# Reading the interface between a minibinder and ComGG

The target is competence protein ComGG from Bacillus subtilis, possibly a single domain of it: QYISRCMFEKETKELYIGENLLQNGVLLSIRHVLEERKGQEGTQQFLYGRVSYYIHDTSIKEQKEINLRVSTDSGTERTAQIVFDQKQKKLLRWTE

The starting minibinder has 83 residues: MSKKEKKKIVKEPSDEVKKKIGKKISKKSLNLIIKAIEALVIGGIDKFIEYLEKLLEDPEIKPFHLFIQKLFRKVIFLIFIEN

Here is the predicted structure of the unmutated complex.
Amino acid sequence: QYISRCMFEKETKELYIGENLLQNGVLLSIRHVLEERKGQEGTQQFLYGRVSYYIHDTSIKEQKEINLRVSTDSGTERTAQIVFDQKQKKLLRWTE
Amino acid sequence: MSKKEKKKIVKEPSDEVKKKIGKKISKKSLNLIIKAIEALVIGGIDKFIEYLEKLLEDPEIKPFHLFIQKLFRKVIFLIFIEN
């Protein structure tokens, strides 16, 4: 039971770290769009991992498609995609 | 988003946290979660990230990581879907 609990706690922390990094990426990429920063990508190191994102224009001028990649220091990788409308300030889609 | 709408978006998740885990953690840890919700709603992204990092190091909220993750994702959607 003790060994199983330690493995469960480590796996749960890793999932929590990944989710935190992903949420940070979503918020940072939306800020990038709303602040109209130059460039189509960003990356940032956080506690226990880092996030990168790439912003693509869509056929609808005010809507951006953003691909996110999350990497924990232990090597877990996750990806996600969001679609954000910068005029309406709406998060239209969030897929993993 | 109006000031009244922001207060509602903060209150509902804050009350949910208080009800579900408020008696199981210290007031300090509870306040940190509530401050993270407040930071999200007012658009203080840097403050939200700061609070998330503090929560990651907080052993009291360890058993509640999944609940808190789902809560924060819900708040992010509430901020950006209602417009």

The site follows a target helix from Tyr16, past polar Asn20, Gln23 and Asn24, to Leu27, Ile30 and Arg31. Beside it lie the target's Leu47–Tyr48 loop, met by binder helix 3, and strands carrying Phe84, Leu91 and Trp94, met by binder helix 4 and its tail.

All structures and binding effects here come from a computer model, not from measurement. Each variant makes substitutions in the parent sequence, the best binder design so far, and is compared with it.

## Helices 3 and 4

What happens with Lys62Gln and Ile76Leu?

Prediction: The variant is expected to be a weaker binder. Binder position 62, in a loop, only grazes target Glu9 either way. On helix 4, Leu76 keeps isoleucine's contacts with target Gln23 and Leu27 and adds Trp94. Losses elsewhere, including binder Gln69's backbone hydrogen bond to target Gln23, may outweigh that gain.

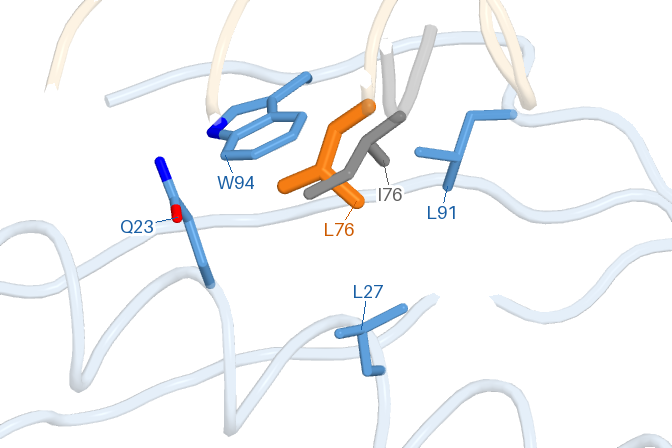
Ile76Leu, with the old side chain gray, the new one orange, and target Gln23, Leu27, Leu91 and Trp94 blue. These views use one predicted model apiece and draw its polar contacts as dashes; the text goes by what most predictions agree on, which may be fewer bonds.

How do Glu53Tyr and His65Asn fare?

Prediction: They give a far poorer predicted binder. Tyr53 on helix 3 still meets target Leu47 and adds packing and a hydrogen bond at Tyr48. However, the smaller Asn65 on helix 4 gives up histidine's packing against target Tyr16, and binder Asp46 loses its salt bridge to target Arg31. Either loss could matter.

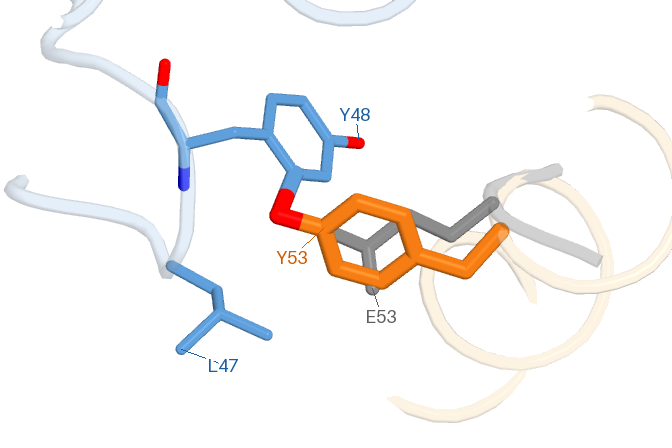
Glu53Tyr beside target Leu47 and Tyr48, with the old binder overlaid on the new pose.

## The tail and the target's strands

What about Ile49Leu with Phe80Met?

Prediction: A much weaker binder is expected. In the parent sequence, Ile49 on helix 3 rests against target Asn24, Leu28 and Phe46, while the tail's Phe80 nestles among target Ile30, Phe84, Lys90 and Leu91. Both replacements stay hydrophobic, so shape may matter, but the variant cannot be placed reliably enough to tell.

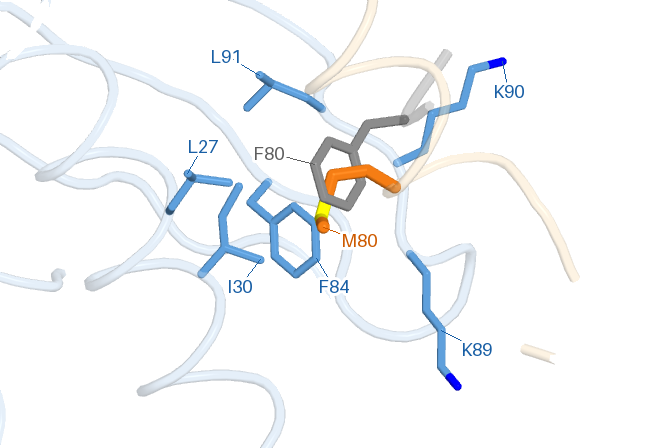
Phe80Met with target Leu27, Ile30, Phe84, Lys89, Lys90 and Leu91.

What follows from Lys8Glu, Ile61Leu, Lys62Gln and Phe80Glu?

Prediction: This is a far poorer predicted binder. Binder Lys8 on helix 1 has no lasting target contact, and loop residues 61 and 62 have only glancing ones. Trading the packed Phe80 ring for a charge is chemically the largest change, but with an uncertain pose and several substitutions, none can be blamed alone.

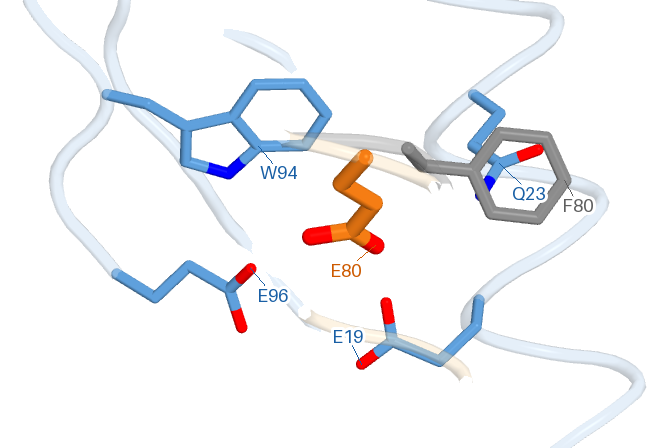
Phe80Glu with target Glu19, Gln23, Trp94 and Glu96, the old binder overlaid on the new pose.

What do Val41Ile, Gln69Met and Phe80Glu do together?

Prediction: The result is expected to be a much weaker binder. Binder Val41 on helix 2 makes no steady contact, whereas Gln69 on helix 4 lies against target Tyr16 and Glu19. Methionine removes its polar amide just as the tail loses its ring. No dependable pose emerges to show the consequences.

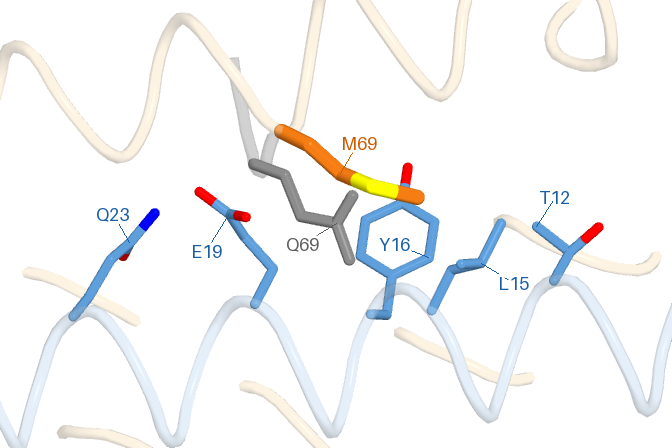
Gln69Met with target Thr12, Leu15, Tyr16, Glu19 and Gln23.

How does the binder respond to Phe48Asp and Phe77Glu?

Prediction: It becomes a far poorer predicted binder. Phe48 on helix 3 covers target Leu27, and Phe77 on helix 4 covers target Leu91 and Trp94. The acidic replacements hardly reach these partners. Carboxylates are costly to remove from water, so they probably suit these nonpolar surfaces badly.

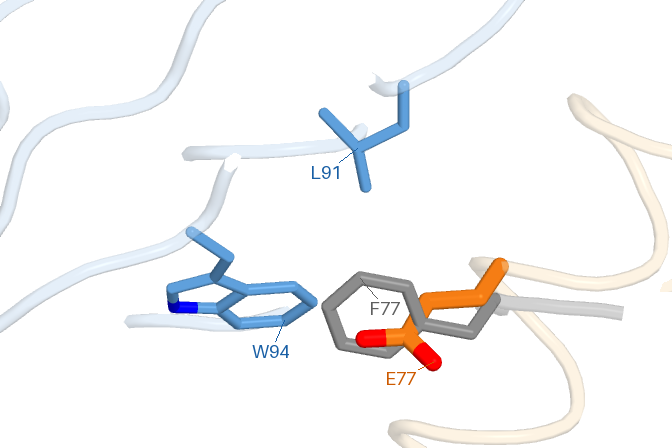
Phe77Glu beside target Leu91 and Trp94.

Where do Lys28Glu, Ile76Leu and Phe80Glu lead?

Prediction: This variant is expected to be a much stronger binder, and it becomes the parent sequence. Position 28 on helix 2 stays out of steady contact. Binder Leu76 only skims target Leu27, Leu91 and Trp94, where isoleucine packed on Gln23 and Leu27. Glu80 leaves phenylalanine's hydrophobic patch and brushes target Gln88, Lys89 and Lys90.

Those lysines may offer a favorable charge environment. Meanwhile, binder Ile81 now covers target Ile30 and Phe84 and forms a backbone hydrogen bond with Lys89. Since Ile76Leu and Phe80Glu also occur in poorer predicted binders, context seems to matter, and the contacts do not fully explain the gain.

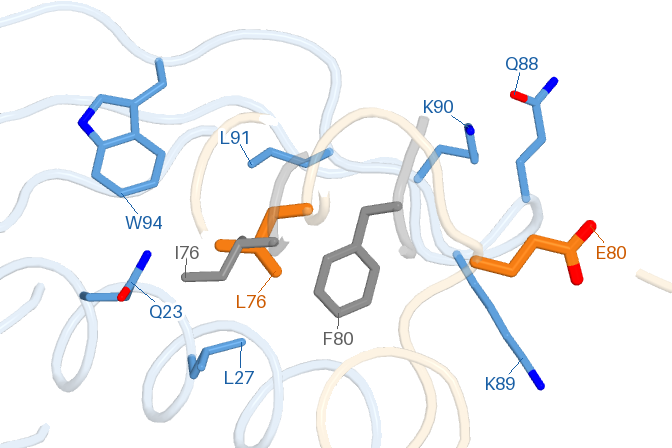
Phe80Glu and Ile76Leu with target Gln23, Leu27, Gln88, Lys89, Lys90, Leu91 and Trp94.

What is the effect of Leu56Tyr and Ile81Asp?

Prediction: A far poorer predicted binder results. Leu56 on helix 3 fits against target Tyr16, Asn20 and Tyr48, where tyrosine may be too bulky. Aspartate at binder position 81 seems ill suited to target Ile30 and Phe84. Both ideas are tentative because the new pose is unreliable.

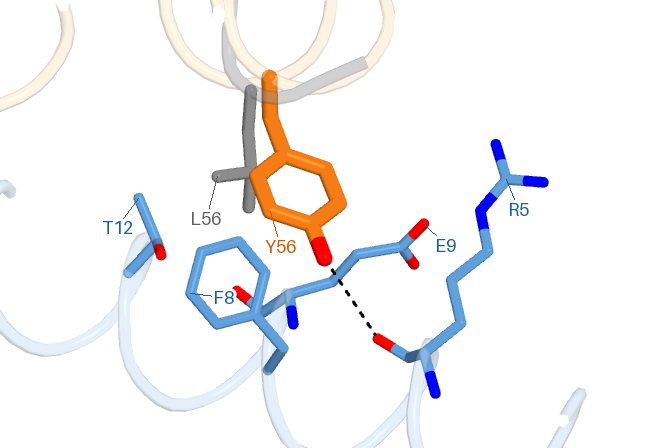
Leu56Tyr with target Arg5, Phe8, Glu9 and Thr12, the old binder overlaid on the new pose.

## Around target Tyr16 and Asn20

What comes of Leu52Asn and Lys62Gln?

Prediction: The pair makes a better predicted binder and is carried forward. On helix 3, Leu52 leans on target Asn20 and Gln23. Asn52 keeps the backbone hydrogen bond to target Asn20 and adds side-chain bonds to Asn20 and Asn24. An amide both donates and accepts hydrogen bonds, which plausibly suits this polar patch. Binder Gln62 also adds a hydrogen bond to its packing on target Tyr16, so either substitution may contribute.

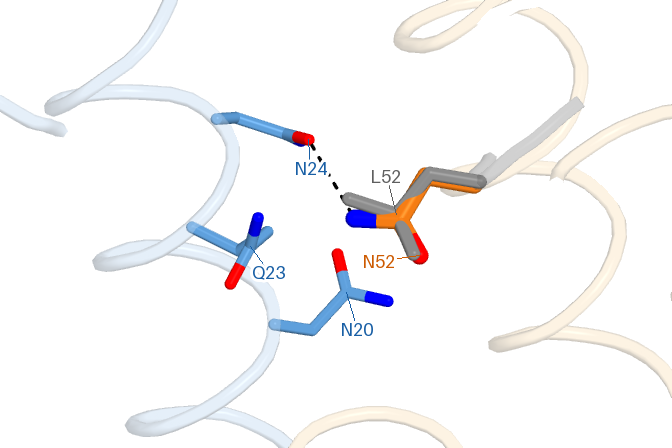
Leu52Asn facing target Asn20, Gln23 and Asn24.

How do His65Ser and Leu78Glu compare with the parent sequence?

Prediction: The variant is a comparable predicted binder and is not kept. Binder Ser65 still touches target Tyr16 but lacks histidine's hydrogen bond to Asn20, suggesting that bond is dispensable or compensated here. Farther along helix 4, position 78 only brushes target Lys90 with either side chain.

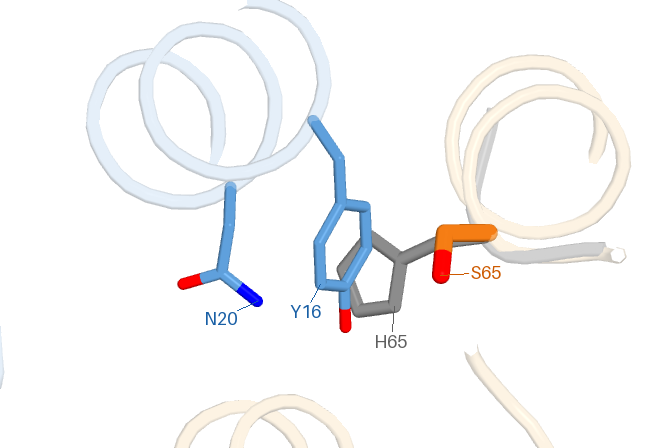
His65Ser beside target Tyr16 and Asn20.

What do Val41Ile and Asp58Asn bring?

Prediction: Binding is expected to be about as strong, and the parent sequence stays. Neither binder position, on helix 2 and in a loop respectively, holds a target contact before or after, which fits the result.

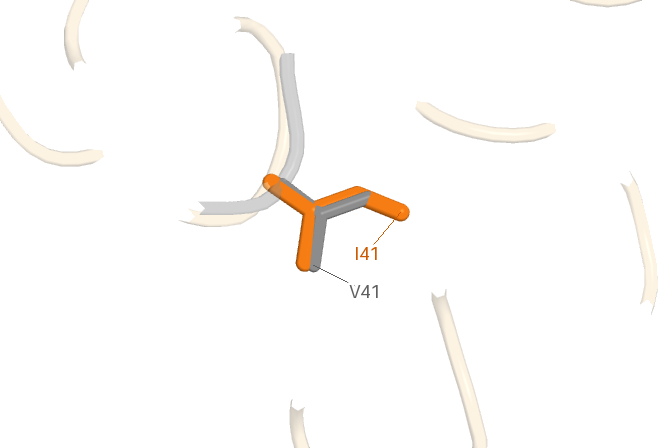
Val41Ile, with no target residue near enough to draw.

What happens with Glu28Lys, Asn52Leu and Gln62Lys?

Prediction: These reversions yield a poorer predicted binder. Binder position 28 remains out of contact. Leu52 trades side-chain hydrogen bonds to target Asn20 and Asn24 for packing, and binder Lys62 touches target Tyr16 without glutamine's hydrogen bond. This supports the value of the amide pair without separating their roles.

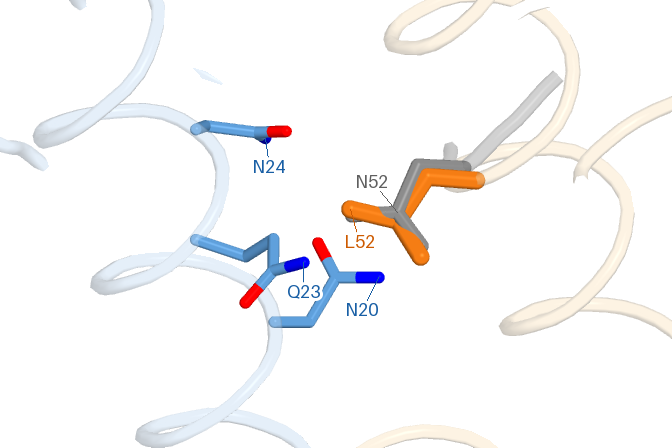
Asn52Leu facing target Asn20, Gln23 and Asn24.

## Along the target helix

How do Leu40Phe, Ile49Asn, His65Ile and Gln69His play out?

Prediction: The combination is expected to be a much weaker binder. Phe40 on helix 2 loosens leucine's contact with target Leu27. Binder Asn49 hydrogen-bonds to target Asn24 but abandons the packing on Leu28 and Phe46. Binder Ile65 and His69 both touch target Tyr16, yet position 65 loses its bond to target Asn20, and binder Asn52 loses its bonds to Asn20 and Asn24. The new contacts apparently cannot repay these losses.

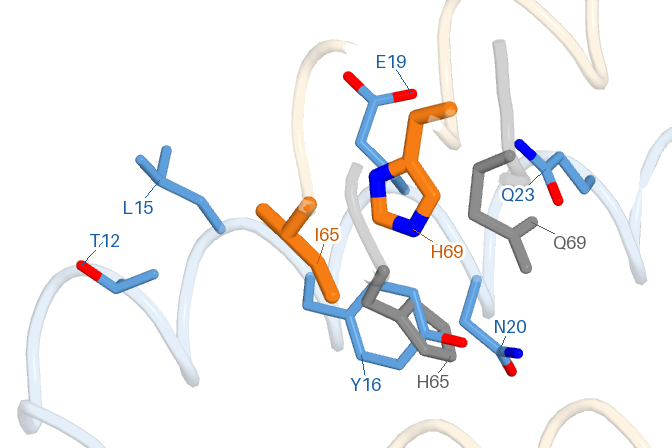
Gln69His and His65Ile with target Thr12, Leu15, Tyr16, Glu19, Asn20 and Gln23.

What about Lys8Glu, Ile21Leu, Ile61Leu and Ile68Leu?

Prediction: This is a slightly better predicted binder and becomes the parent sequence. Positions 8 and 21 on helix 1 stay off the interface. Leu61 in the loop and Leu68 on helix 4 both settle against target Tyr16, which neither isoleucine steadily reaches. Leucine branches farther from the backbone, which may help it meet the ring, though no substitution is tested alone.

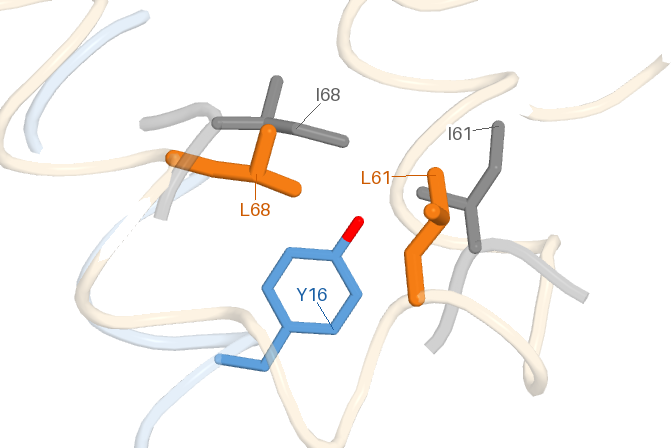
Ile61Leu and Ile68Leu around target Tyr16.

Where do Ile45Leu, Asn52Phe, Leu56Pro and Ile81Phe lead?

Prediction: A much weaker binder is expected, and the pose shifts. On helix 3, Leu45 keeps target Leu27 but loses Arg31, Phe52 exchanges its hydrogen-bond network for contact with target Tyr2, and Pro56 loses all of leucine's packing. Proline lacks a backbone NH and may distort the helix. In the tail, Phe81 retains isoleucine's contacts, so the trouble more likely lies in helix 3.

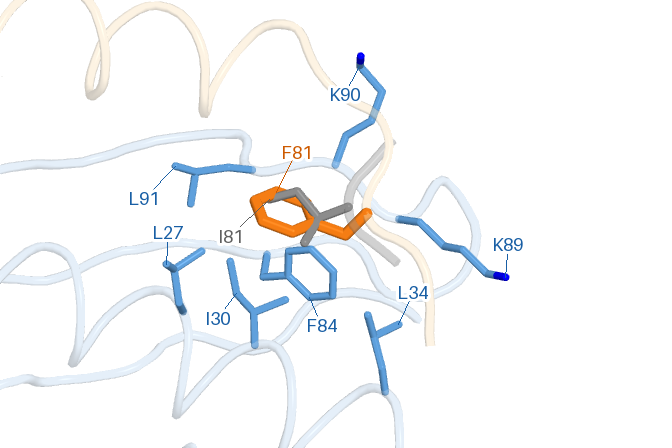
Ile81Phe with target Leu27, Ile30, Leu34, Phe84, Lys89, Lys90 and Leu91.

## The whole interface

The best design carries Lys8Glu, Ile21Leu, Lys28Glu, Leu52Asn, Ile61Leu, Lys62Gln, Ile68Leu, Ile76Leu and Phe80Glu. It is a far better predicted binder than the start, with a confidently modelled interface.

Its sequence is: MSKKEKKEIVKEPSDEVKKKLGKKISKESLNLIIKAIEALVIGGIDKFIEYNEKLLEDPELQPFHLFLQKLFRKVLFLIEIEN

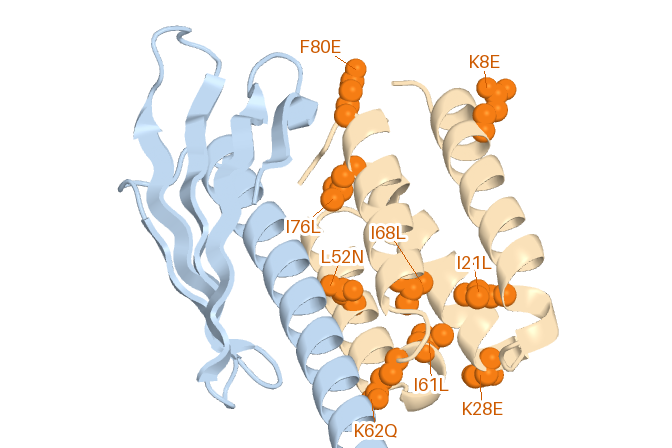
The final complex, with the target pale blue, the binder pale orange and side chains that differ from the start as orange spheres.

Against ComGG, the predictions favor hydrophobic anchors around a polar center. Binder Leu40, Ile45 and Phe48 cover target Leu27, Ile49 meets target Leu28 and Phe46, and Leu56 fits between the target helix and the Leu47–Tyr48 loop. On the strand side, aromatic Phe77 covers target Leu91 and Trp94, while aliphatic Ile81 covers target Ile30 and Phe84.

In the center, they favor a small amide at binder position 52, facing target Asn20, Gln23 and Asn24, together with glutamine at 62. Leucines at binder positions 61 and 68 may add a little around target Tyr16, and acidic Asp46 pairs with target Arg31.

The predictions disfavor variants that put charged or polar residues on the binder's anchors at 48, 49, 77 or 81, or tyrosine or proline at 56. Glutamate at binder position 80 is favored only in combination with Glu28 and Leu76 among the variants tried, so it is best judged alongside its accompanying substitutions.